# Design review: a nanobody against a Phyllobacteriaceae plasmid stabilization protein

The starting design is a 125-residue nanobody that lays its three binding loops across a strand and two helical stretches of its target, a plasmid stabilization protein from Phyllobacteriaceae.

Starting design: QVQLQESGGGLVQAGGSLRLSCAASGRTDGLQIMGWFRQAPGKEREFVAAINVIIGLTKYVDSVKGRFTISRDNSKNTVYLEMNSLKPEDTAVYYCGADYGWSLRGIRVGSMDYWGQGTQVTVSS

Target: MKIRLTKAAIRDLREAQTHIAADSEEAARQLVLRLDRAITLPGEKPTIGRPTSEKAIREWSVPGLPFLIPYRIADDAVEIIRLFHTSRMRPPHWL

Predicted starting complex, target first:
């Protein structure tokens, strides 16, 4: 399935990259590469994430990274809703 | 709608260099992939190079690796194709494509949401 990021997910990615780059550009580059691989996986395995109480939204906890990826399947695409850092307070709703 | 405008094509001798530009305008928010395709006379449009404009990852067709470099300037919503060591077989109309999809995997003519009008590149011997 085609993968598309929401504007919020793009902002999350840029924020994570910027935060790490303040300490290490190389660590930021490696984080981005690992997140790119994680972002593409729901397109290959749309059921990899667990269902949530929000209709059509699934969550995937990225192995080895402190990130949670809420996503949904809409029209023939996987929409990545957020790249949520698990150290933050979880919002009551993704959308 | 997104509009794509190519520029920078022309006539160059073999071994020469050109730099193509593709400026995106309109609803560019959320574009994640931009790339270059080419069409030689009598042939189908083929993939050349693409970039994920958010993270800077690139992909190239094997025949241009080491000779062509794709890059971005997000402040101008523009991608560039620097073409070095040009060969007569690089002669084609070069098209800019753009897509809302994230992944460079499986990129092809059919996956692109928007196209430019094309710019001619001619490499003479």
């Amino acid at each position: 399935m085609k993968i598309r990021l929401t504007k919020a997910a793009i902002r999350d990615l840029r924020e994570a990259q910027t935060h790490i780059a303040a300490d290490s550009e190389e660590a930021a580059r490696q984080l981005v590469l690992r997140l790119d691989r994680a972002i593409t996986l729901p397109g290959e395995k749309p059921t990899i994430g667990r269902p949530t109480s929000e209709k059509a939204i699934r969550e995937w906890s990225v192995p080895g990274l402190p990130f949670l990826i809420p996503y949904r399947i809409a029209d023939d695409a996987v929409e990545i809703i957020r790249l949520f850092h698990t150290s933050r307070m979880r919002p009551p709703h993704w959308l | 709608q997104v509009q794509l405008q190519e520029s920078g094509g022309g006539l160059v001798q073999a071994g020469g260099s050109l730099r193509l530009s593709c400026a995106a305008s309109g609803r560019t928010d959320g574009l994640q992939i931009m790339g270059w395709f080419r069409q030689a006379p009598g042939k189908e449009r083929e993939f050349v190079a693409a970039i994920n404009v958010i993270i800077g990852l690139t992909k190239y067709v094997d025949s241009v690796k080491g000779r062509f470099t794709i890059s971005r300037d997000n402040s101008k919503n523009t991608v560039y194709l620097e073409m070095n060591s040009l060969k007569p077989e690089d002669t084609a109309v070069y098209y800019c494509g753009a897509d809302y999809g994230w992944s460079l995997r499986g990129i092809r003519v059919g996956s692109m949401d928007y196209w430019g009008q094309g710019t001619q590149v001619t490499v003479s011997s």

Numbering is sequential along each chain and follows no antibody scheme. In the binder's CDR3, Trp102 pairs its backbone with target Ile3, nestles among target Ile3, Leu5, Leu13 and Ile39, and hydrogen-bonds to target Asp36. CDR2 rests Ile54, Ile55 and Leu57 on the helices, while Gln32 of CDR1 reaches the strand. Salt bridges link binder Asp99 and Asp113 to target Lys2, binder Asp29 to target Lys7, and binder Arg105 to target Glu44.

Nothing here is measured: the structures are computed, and each change in binding reflects how a prediction model rates that variant's interface. Every step mutates the template, meaning the best design so far.

## 1. Ile54→Tyr and Leu57→His

In CDR2, Ile54 rests on target Ile10, and Leu57 on target Leu33 and Asp36. Replacing both with rings is predicted to be harmful, so the template stays. Tyr54 still meets Ile10, but His57 only grazes its partners. Lost nonpolar packing at position 57 is a plausible cause, though the mutations are not separated.

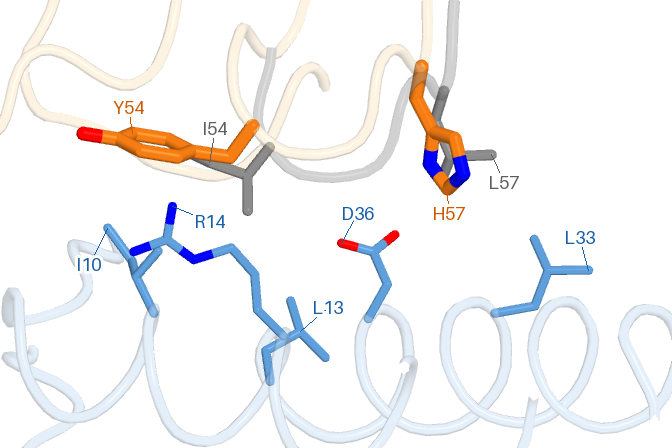
Ile54→Tyr and Leu57→His near target Ile10, Leu33 and Asp36, with old side chains gray, new ones orange and target residues blue. Dashes in these pictures mark polar contacts in a single prediction; the discussion ignores those that don't recur across predictions.

## 2. Gly30→Leu, Ile33→Val, Tyr100→Glu and Arg105→Lys

Binder Gly30 and Ile33 have no lasting target contact, Tyr100 brushes target Ile3 and Arg4, and Arg105 pairs with target Glu44. The set is predicted to be helpful and becomes the template. Leu30 now leans on target Lys7, Lys105 keeps the salt bridge, and the other two gain no contacts. Leucine against the lysine's hydrocarbon stem may account for the gain, but any of the four could contribute.

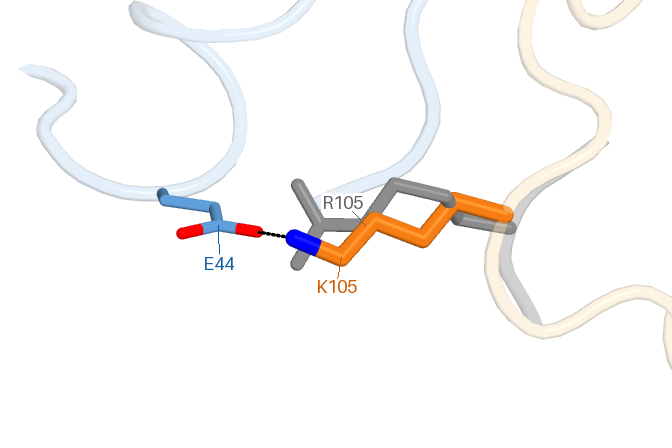
Arg105→Lys beside target Glu44.

## 3. Gln32→Tyr and Ser111→Gln

Binder Gln32 lies against target Leu5 and Ile10 and hydrogen-bonds to the Leu5 backbone, while the backbone of Ser111 bonds to target Lys2. The prediction finds this pair helpful, and both mutations carry forward. The hydrogen bonds persist, and Tyr32 covers target Arg4 and Ile10. Binder Lys105 settles against target Glu44, although Asp29 and Leu30 let go of target Lys7. The ring's broader nonpolar surface may outweigh those losses.

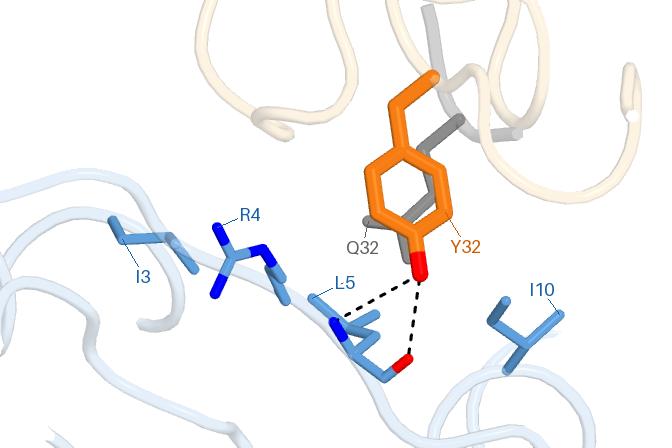
Gln32→Tyr among target Ile3, Arg4, Leu5 and Ile10.

## 4. Ile54→Leu, Leu57→Gln, Gly101→Ser and Ser103→Thr

All four make only light contact in this template: Ile54 with target Ile10 and Arg14, Leu57 with target Leu33 and Asp36, Gly101 with target Lys2 and Ile3, and Ser103 with target Thr40. Together the mutations are predicted to be very harmful, and they are dropped.

Each new residue nevertheless engages the target, with Ser101 hydrogen-bonding to the backbone of target Ile3, while binder Tyr32 loses target Arg4. The contacts do not explain so large a decline.

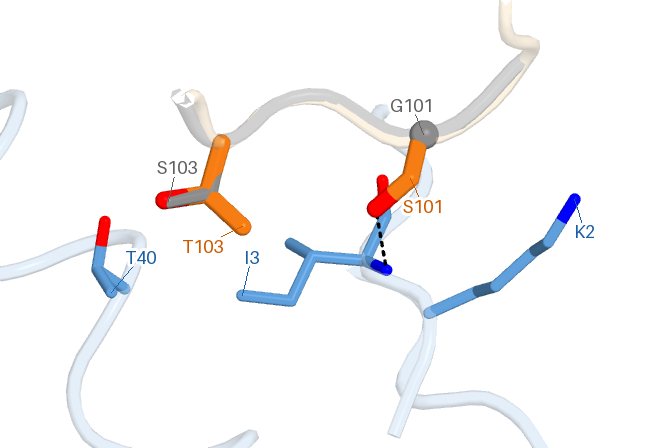
Gly101→Ser and Ser103→Thr near target Lys2, Ile3 and Thr40.

## 5. Arg27→Asp and Tyr32→Leu

In CDR1, Arg27 has no stable partner on the target, whereas Tyr32 touches target Arg4 and Ile10 and bonds to the backbone of target Leu5. Predicted to be helpful, this pair enters the template.

Leu32 gives up the hydrogen bond and fits against Leu5 and Ile10, and Asp27 remains unengaged. Binder Asp29 recovers its salt bridge, and Ile54 gains packing against target Leu13 and a backbone bond to target Gln17. Binder Lys105 loses some packing and Gln111 its hydrogen bond. A compact side chain at 32 may let neighboring loops seat better, though the charge reversal at 27 could also matter.

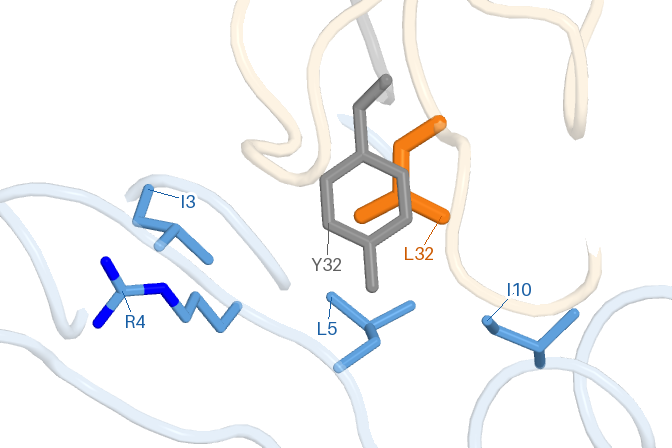
Tyr32→Leu among target Ile3, Arg4, Leu5 and Ile10.

## 6. Asp29→Tyr and Gln111→Gly

Binder Asp29 forms a salt bridge with target Lys7, and Gln111 skims target Lys2. The change is predicted to be harmless but brings no gain, so the template stands. Tyr29 lies across target Lys7 and Ile10, and Gly111 remains marginal. New packing may compensate for the lost charge pair.

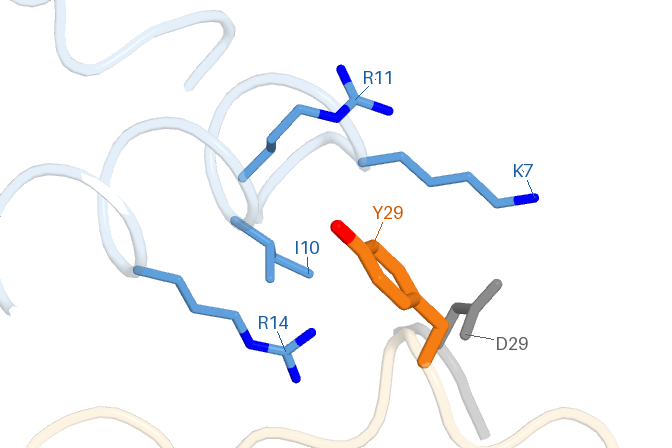
Asp29→Tyr near target Lys7, Ile10, Arg11 and Arg14.

## 7. Leu57→Ile and Asp99→Glu

Binder Leu57 spans target Val32, Leu33 and Asp36, and Asp99 pairs with target Lys2. These mutations come out as harmless in the prediction and are not adopted. Ile57 retains only Asp36, and Glu99 preserves the salt bridge. Position 99 apparently tolerates extra length when its charge is kept.

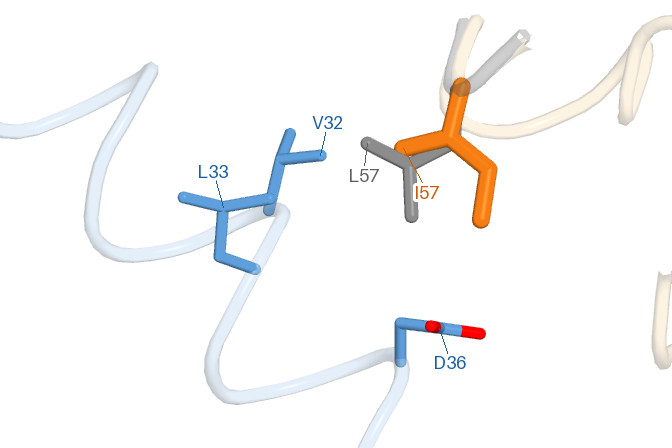
Leu57→Ile beside target Val32, Leu33 and Asp36.

## 8. Asp29→Ser and Ile54→Val

Binder Asp29 pairs with target Lys7, while Ile54 touches target Leu13 and bonds through its backbone to target Gln17. The predicted effect is neutral, leaving the template unchanged. Val54 keeps both interactions, and Ser29 hardly reaches the target. The Lys7 salt bridge again looks dispensable.

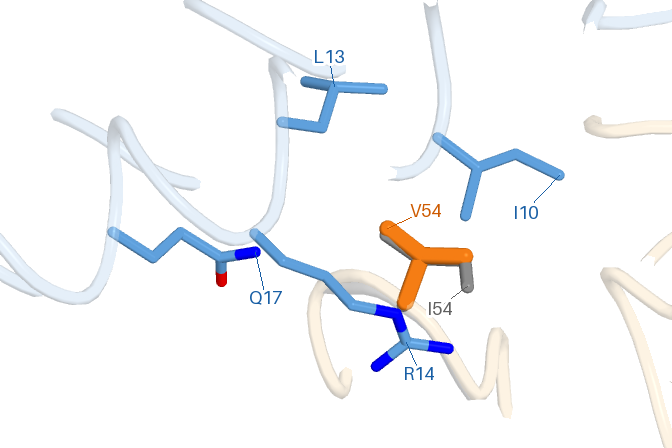
Ile54→Val near target Ile10, Leu13, Arg14 and Gln17.

## 9. Ile54→Thr, Ile55→Glu, Leu57→Ile and Gln111→Leu

The three CDR2 residues together contact target Leu13, Gln17, Val32, Leu33 and Asp36, and binder Gln111 grazes target Lys2. This combination is predicted to be severely harmful and is discarded. The model cannot place the binder reliably, so no new contacts can be read. A likely contributor is Glu55, which would put a negative charge where isoleucine lay against the target's nonpolar Val32 and acidic Asp36.

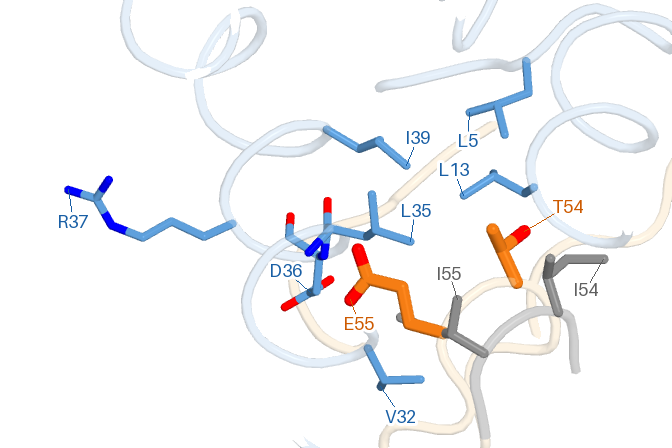
Ile55→Glu and Ile54→Thr, laid onto the template's pose, near target Leu13, Val32 and Asp36.

## 10. Leu32→Met and Asp99→Arg

Binder Leu32 sits against target Leu5 and Ile10, and Asp99 bridges to target Lys2. The prediction is strongly harmful, and neither mutation is kept. Met32 holds only Leu5, and Arg99 finds no steady partner. Binder Trp102 loses its backbone pairing, Ile54 its hydrogen bond and Lys105 its salt bridge. Repulsion between Arg99 and target Lys2 may unsettle CDR3, although methionine could share the blame.

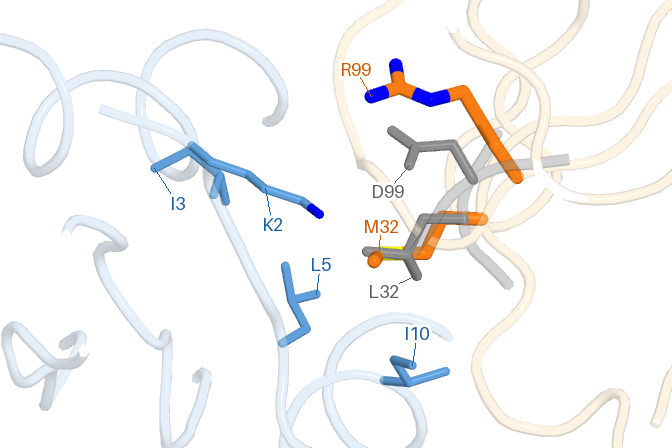
Leu32→Met and Asp99→Arg with target Lys2, Ile3, Leu5 and Ile10.

## 11. Asp29→Glu, Leu32→Ile, Asp99→Gly and Asp113→Gln

Binder Asp29 pairs with target Lys7, Leu32 touches target Leu5 and Ile10, and both Asp99 and Asp113 hold target Lys2. Changing all four is predicted to be very harmful, so the template remains.

Both bridges to Lys2 vanish and the binder shifts. Glu29 and Ile32 now reach target Arg14, while Ile54 leaves target Leu13 and Gln17. Losing the acidic pair plausibly releases an anchor that the new contacts cannot replace.

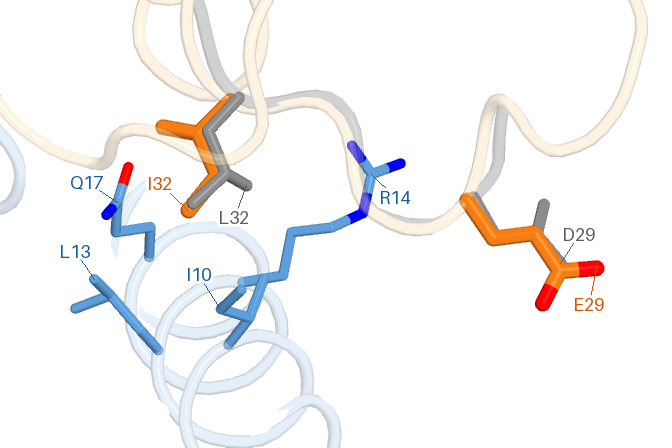
Leu32→Ile and Asp29→Glu near target Ile10, Leu13, Arg14 and Gln17, with the old binder laid onto the new pose.

## 12. Leu32→Ile and Ser103→Gly

Binder Leu32 contacts target Leu5 and Ile10, and Ser103 just reaches target Thr40. The pair is predicted to be harmless, without displacing the template. Ile32 keeps both partners, Gly103 has none, and the salt bridges of binder Lys105 and Asp113 lapse. This suggests that those bridges are secondary, and that Ile32 alone does not explain step 11.

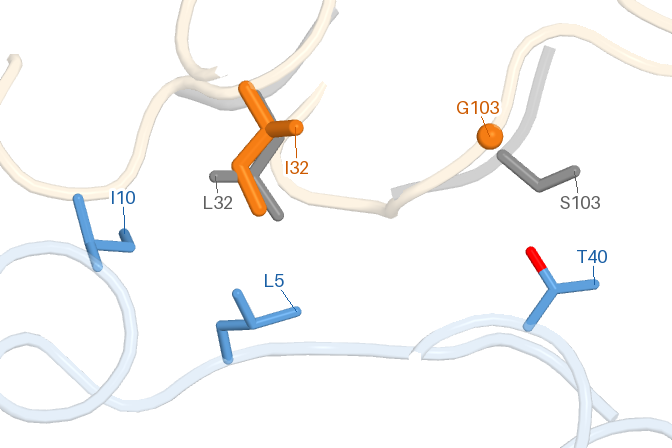
Leu32→Ile and Ser103→Gly with target Leu5, Ile10 and Thr40.

## 13. Leu30→Tyr and Gln111→Ser

In the current template, Leu30 again leans on target Lys7, and Gln111 brushes target Lys2. Predicted binding is essentially unchanged, and the template is retained. Tyr30 covers target Thr6 as well as Lys7, while Ser111 stays peripheral. Extra surface here seems to add little.

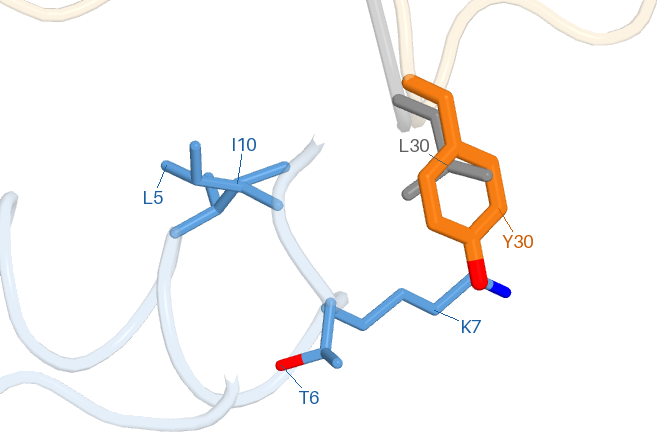
Leu30→Tyr near target Leu5, Thr6, Lys7 and Ile10.

## 14. Glu100→Tyr and Gln111→Ser

Both mutations restore starting residues. Binder Glu100 skirts target Lys2, Ile3 and Arg4, and Gln111 lightly meets that same lysine. The reversions are predicted to be harmless and are not carried forward. Contacts stay just as faint, which suggests that the gains in steps 2 and 3 owe more to their other mutations.

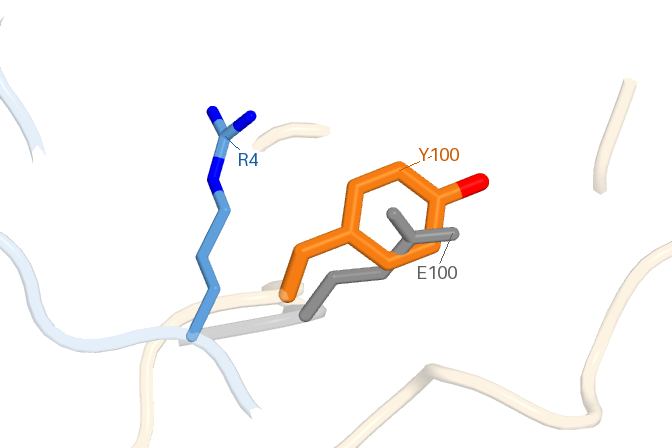
Glu100→Tyr beside target Arg4.

## 15. Ile55→Phe and Trp102→Ile

Binder Ile55 rests on target Gln17, Val32 and Asp36, while Trp102 occupies the patch of target Ile3, Leu5, Leu13 and Ile39 and bonds to Asp36. The model predicts a highly harmful effect, and the template stays.

Ile102 keeps the backbone pairing with Ile3 but loses Leu13 and the Asp36 bond. Phe55 exchanges target Gln17 for target Leu13 and Leu35. Isoleucine lacks tryptophan's broad ring and NH donor, a likely cost, though phenylalanine's share is unknown.

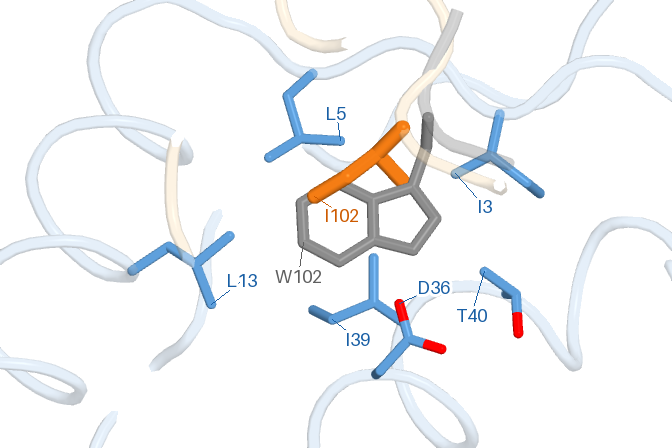
Trp102→Ile among target Ile3, Leu5, Leu13, Asp36 and Ile39.

## 16. Ile55→Val and Leu57→Tyr

Between them, binder Ile55 and Leu57 cover target Gln17, Val32, Leu33 and Asp36. This variant is predicted to be harmful and is set aside. Val55 reaches only Val32, which Tyr57 no longer touches, and binder Ile54 and Lys105 lose their polar links. Shortening one side chain while enlarging the other probably spoils the fit along the helix.

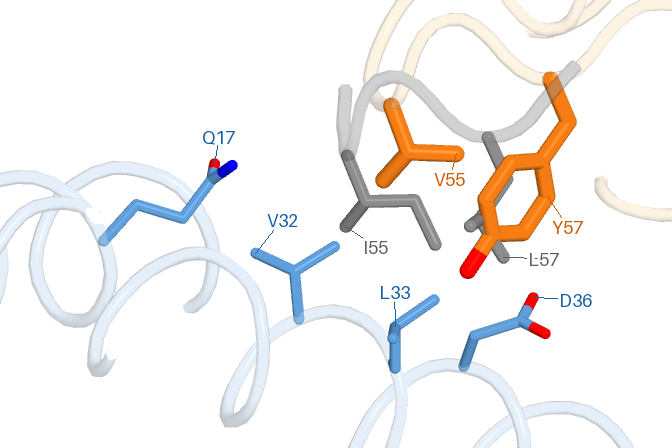
Leu57→Tyr and Ile55→Val beside target Gln17, Val32, Leu33 and Asp36.

## 17. Leu32→Met and Ile54→Tyr

Binder Leu32 meets target Leu5 and Ile10, and Ile54 engages target Leu13 and Gln17. A harmful effect is predicted, so neither mutation is kept. Met32 loses Leu5 and Tyr54 adds Ile10, while binder Asp29 loses its salt bridge and Ile55 its contact with Gln17. Both replacements also appear in earlier harmful variants, hinting that these sites prefer compact, branched side chains, but neither is tested alone.

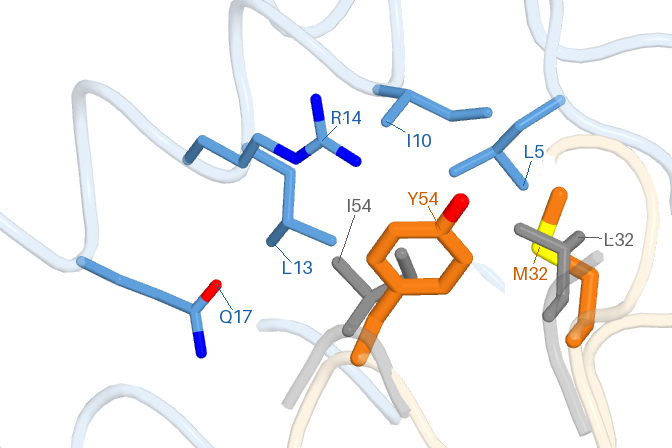
Ile54→Tyr and Leu32→Met near target Leu5, Ile10, Leu13 and Gln17.

## The resulting design and what the target favors

The best design is the template from step 5. Its interface is confidently modelled, and it is predicted to bind far better than the start. It carries Arg27→Asp, Gly30→Leu, Gln32→Leu, Ile33→Val, Tyr100→Glu, Arg105→Lys and Ser111→Gln.

Final design: QVQLQESGGGLVQAGGSLRLSCAASGDTDLLLVMGWFRQAPGKEREFVAAINVIIGLTKYVDSVKGRFTISRDNSKNTVYLEMNSLKPEDTAVYYCGADEGWSLKGIRVGQMDYWGQGTQVTVSS

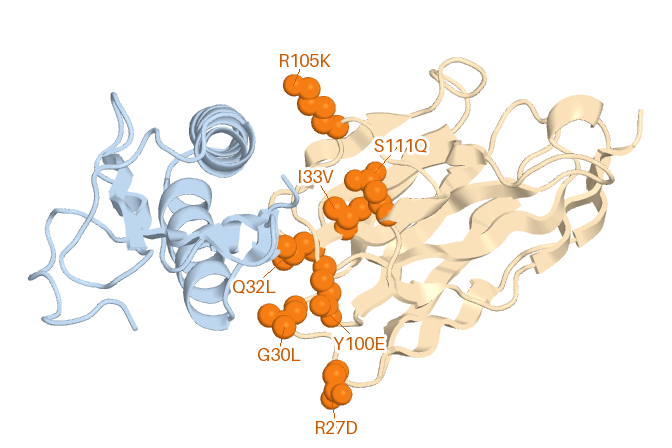
The final complex, with the target pale blue, the binder pale orange and side chains that differ from the start as orange spheres.

Every step combines mutations, so preferences at single positions are inferences. The predictions favor a binder with tryptophan at 102, covering the nonpolar patch and bonding to target Asp36, and an acid at 99, backed by Asp113, facing target Lys2. Around these they favor branched nonpolar side chains: leucine or isoleucine at 32 against target Leu5 and Ile10, isoleucine or valine at 54, isoleucine at 55, and leucine or isoleucine at 57. Binder positions 29, 30, 100 and 111 accept varied chemistry.

The predictions disfavor variants that reverse or remove the negative charge facing target Lys2, shrink Trp102, enlarge both its neighbors, place methionine at 32, or put polar or aromatic residues at 54, 55 and 57. They favor keeping the tryptophan, the acidic anchor and the close aliphatic fit over simply adding contacts.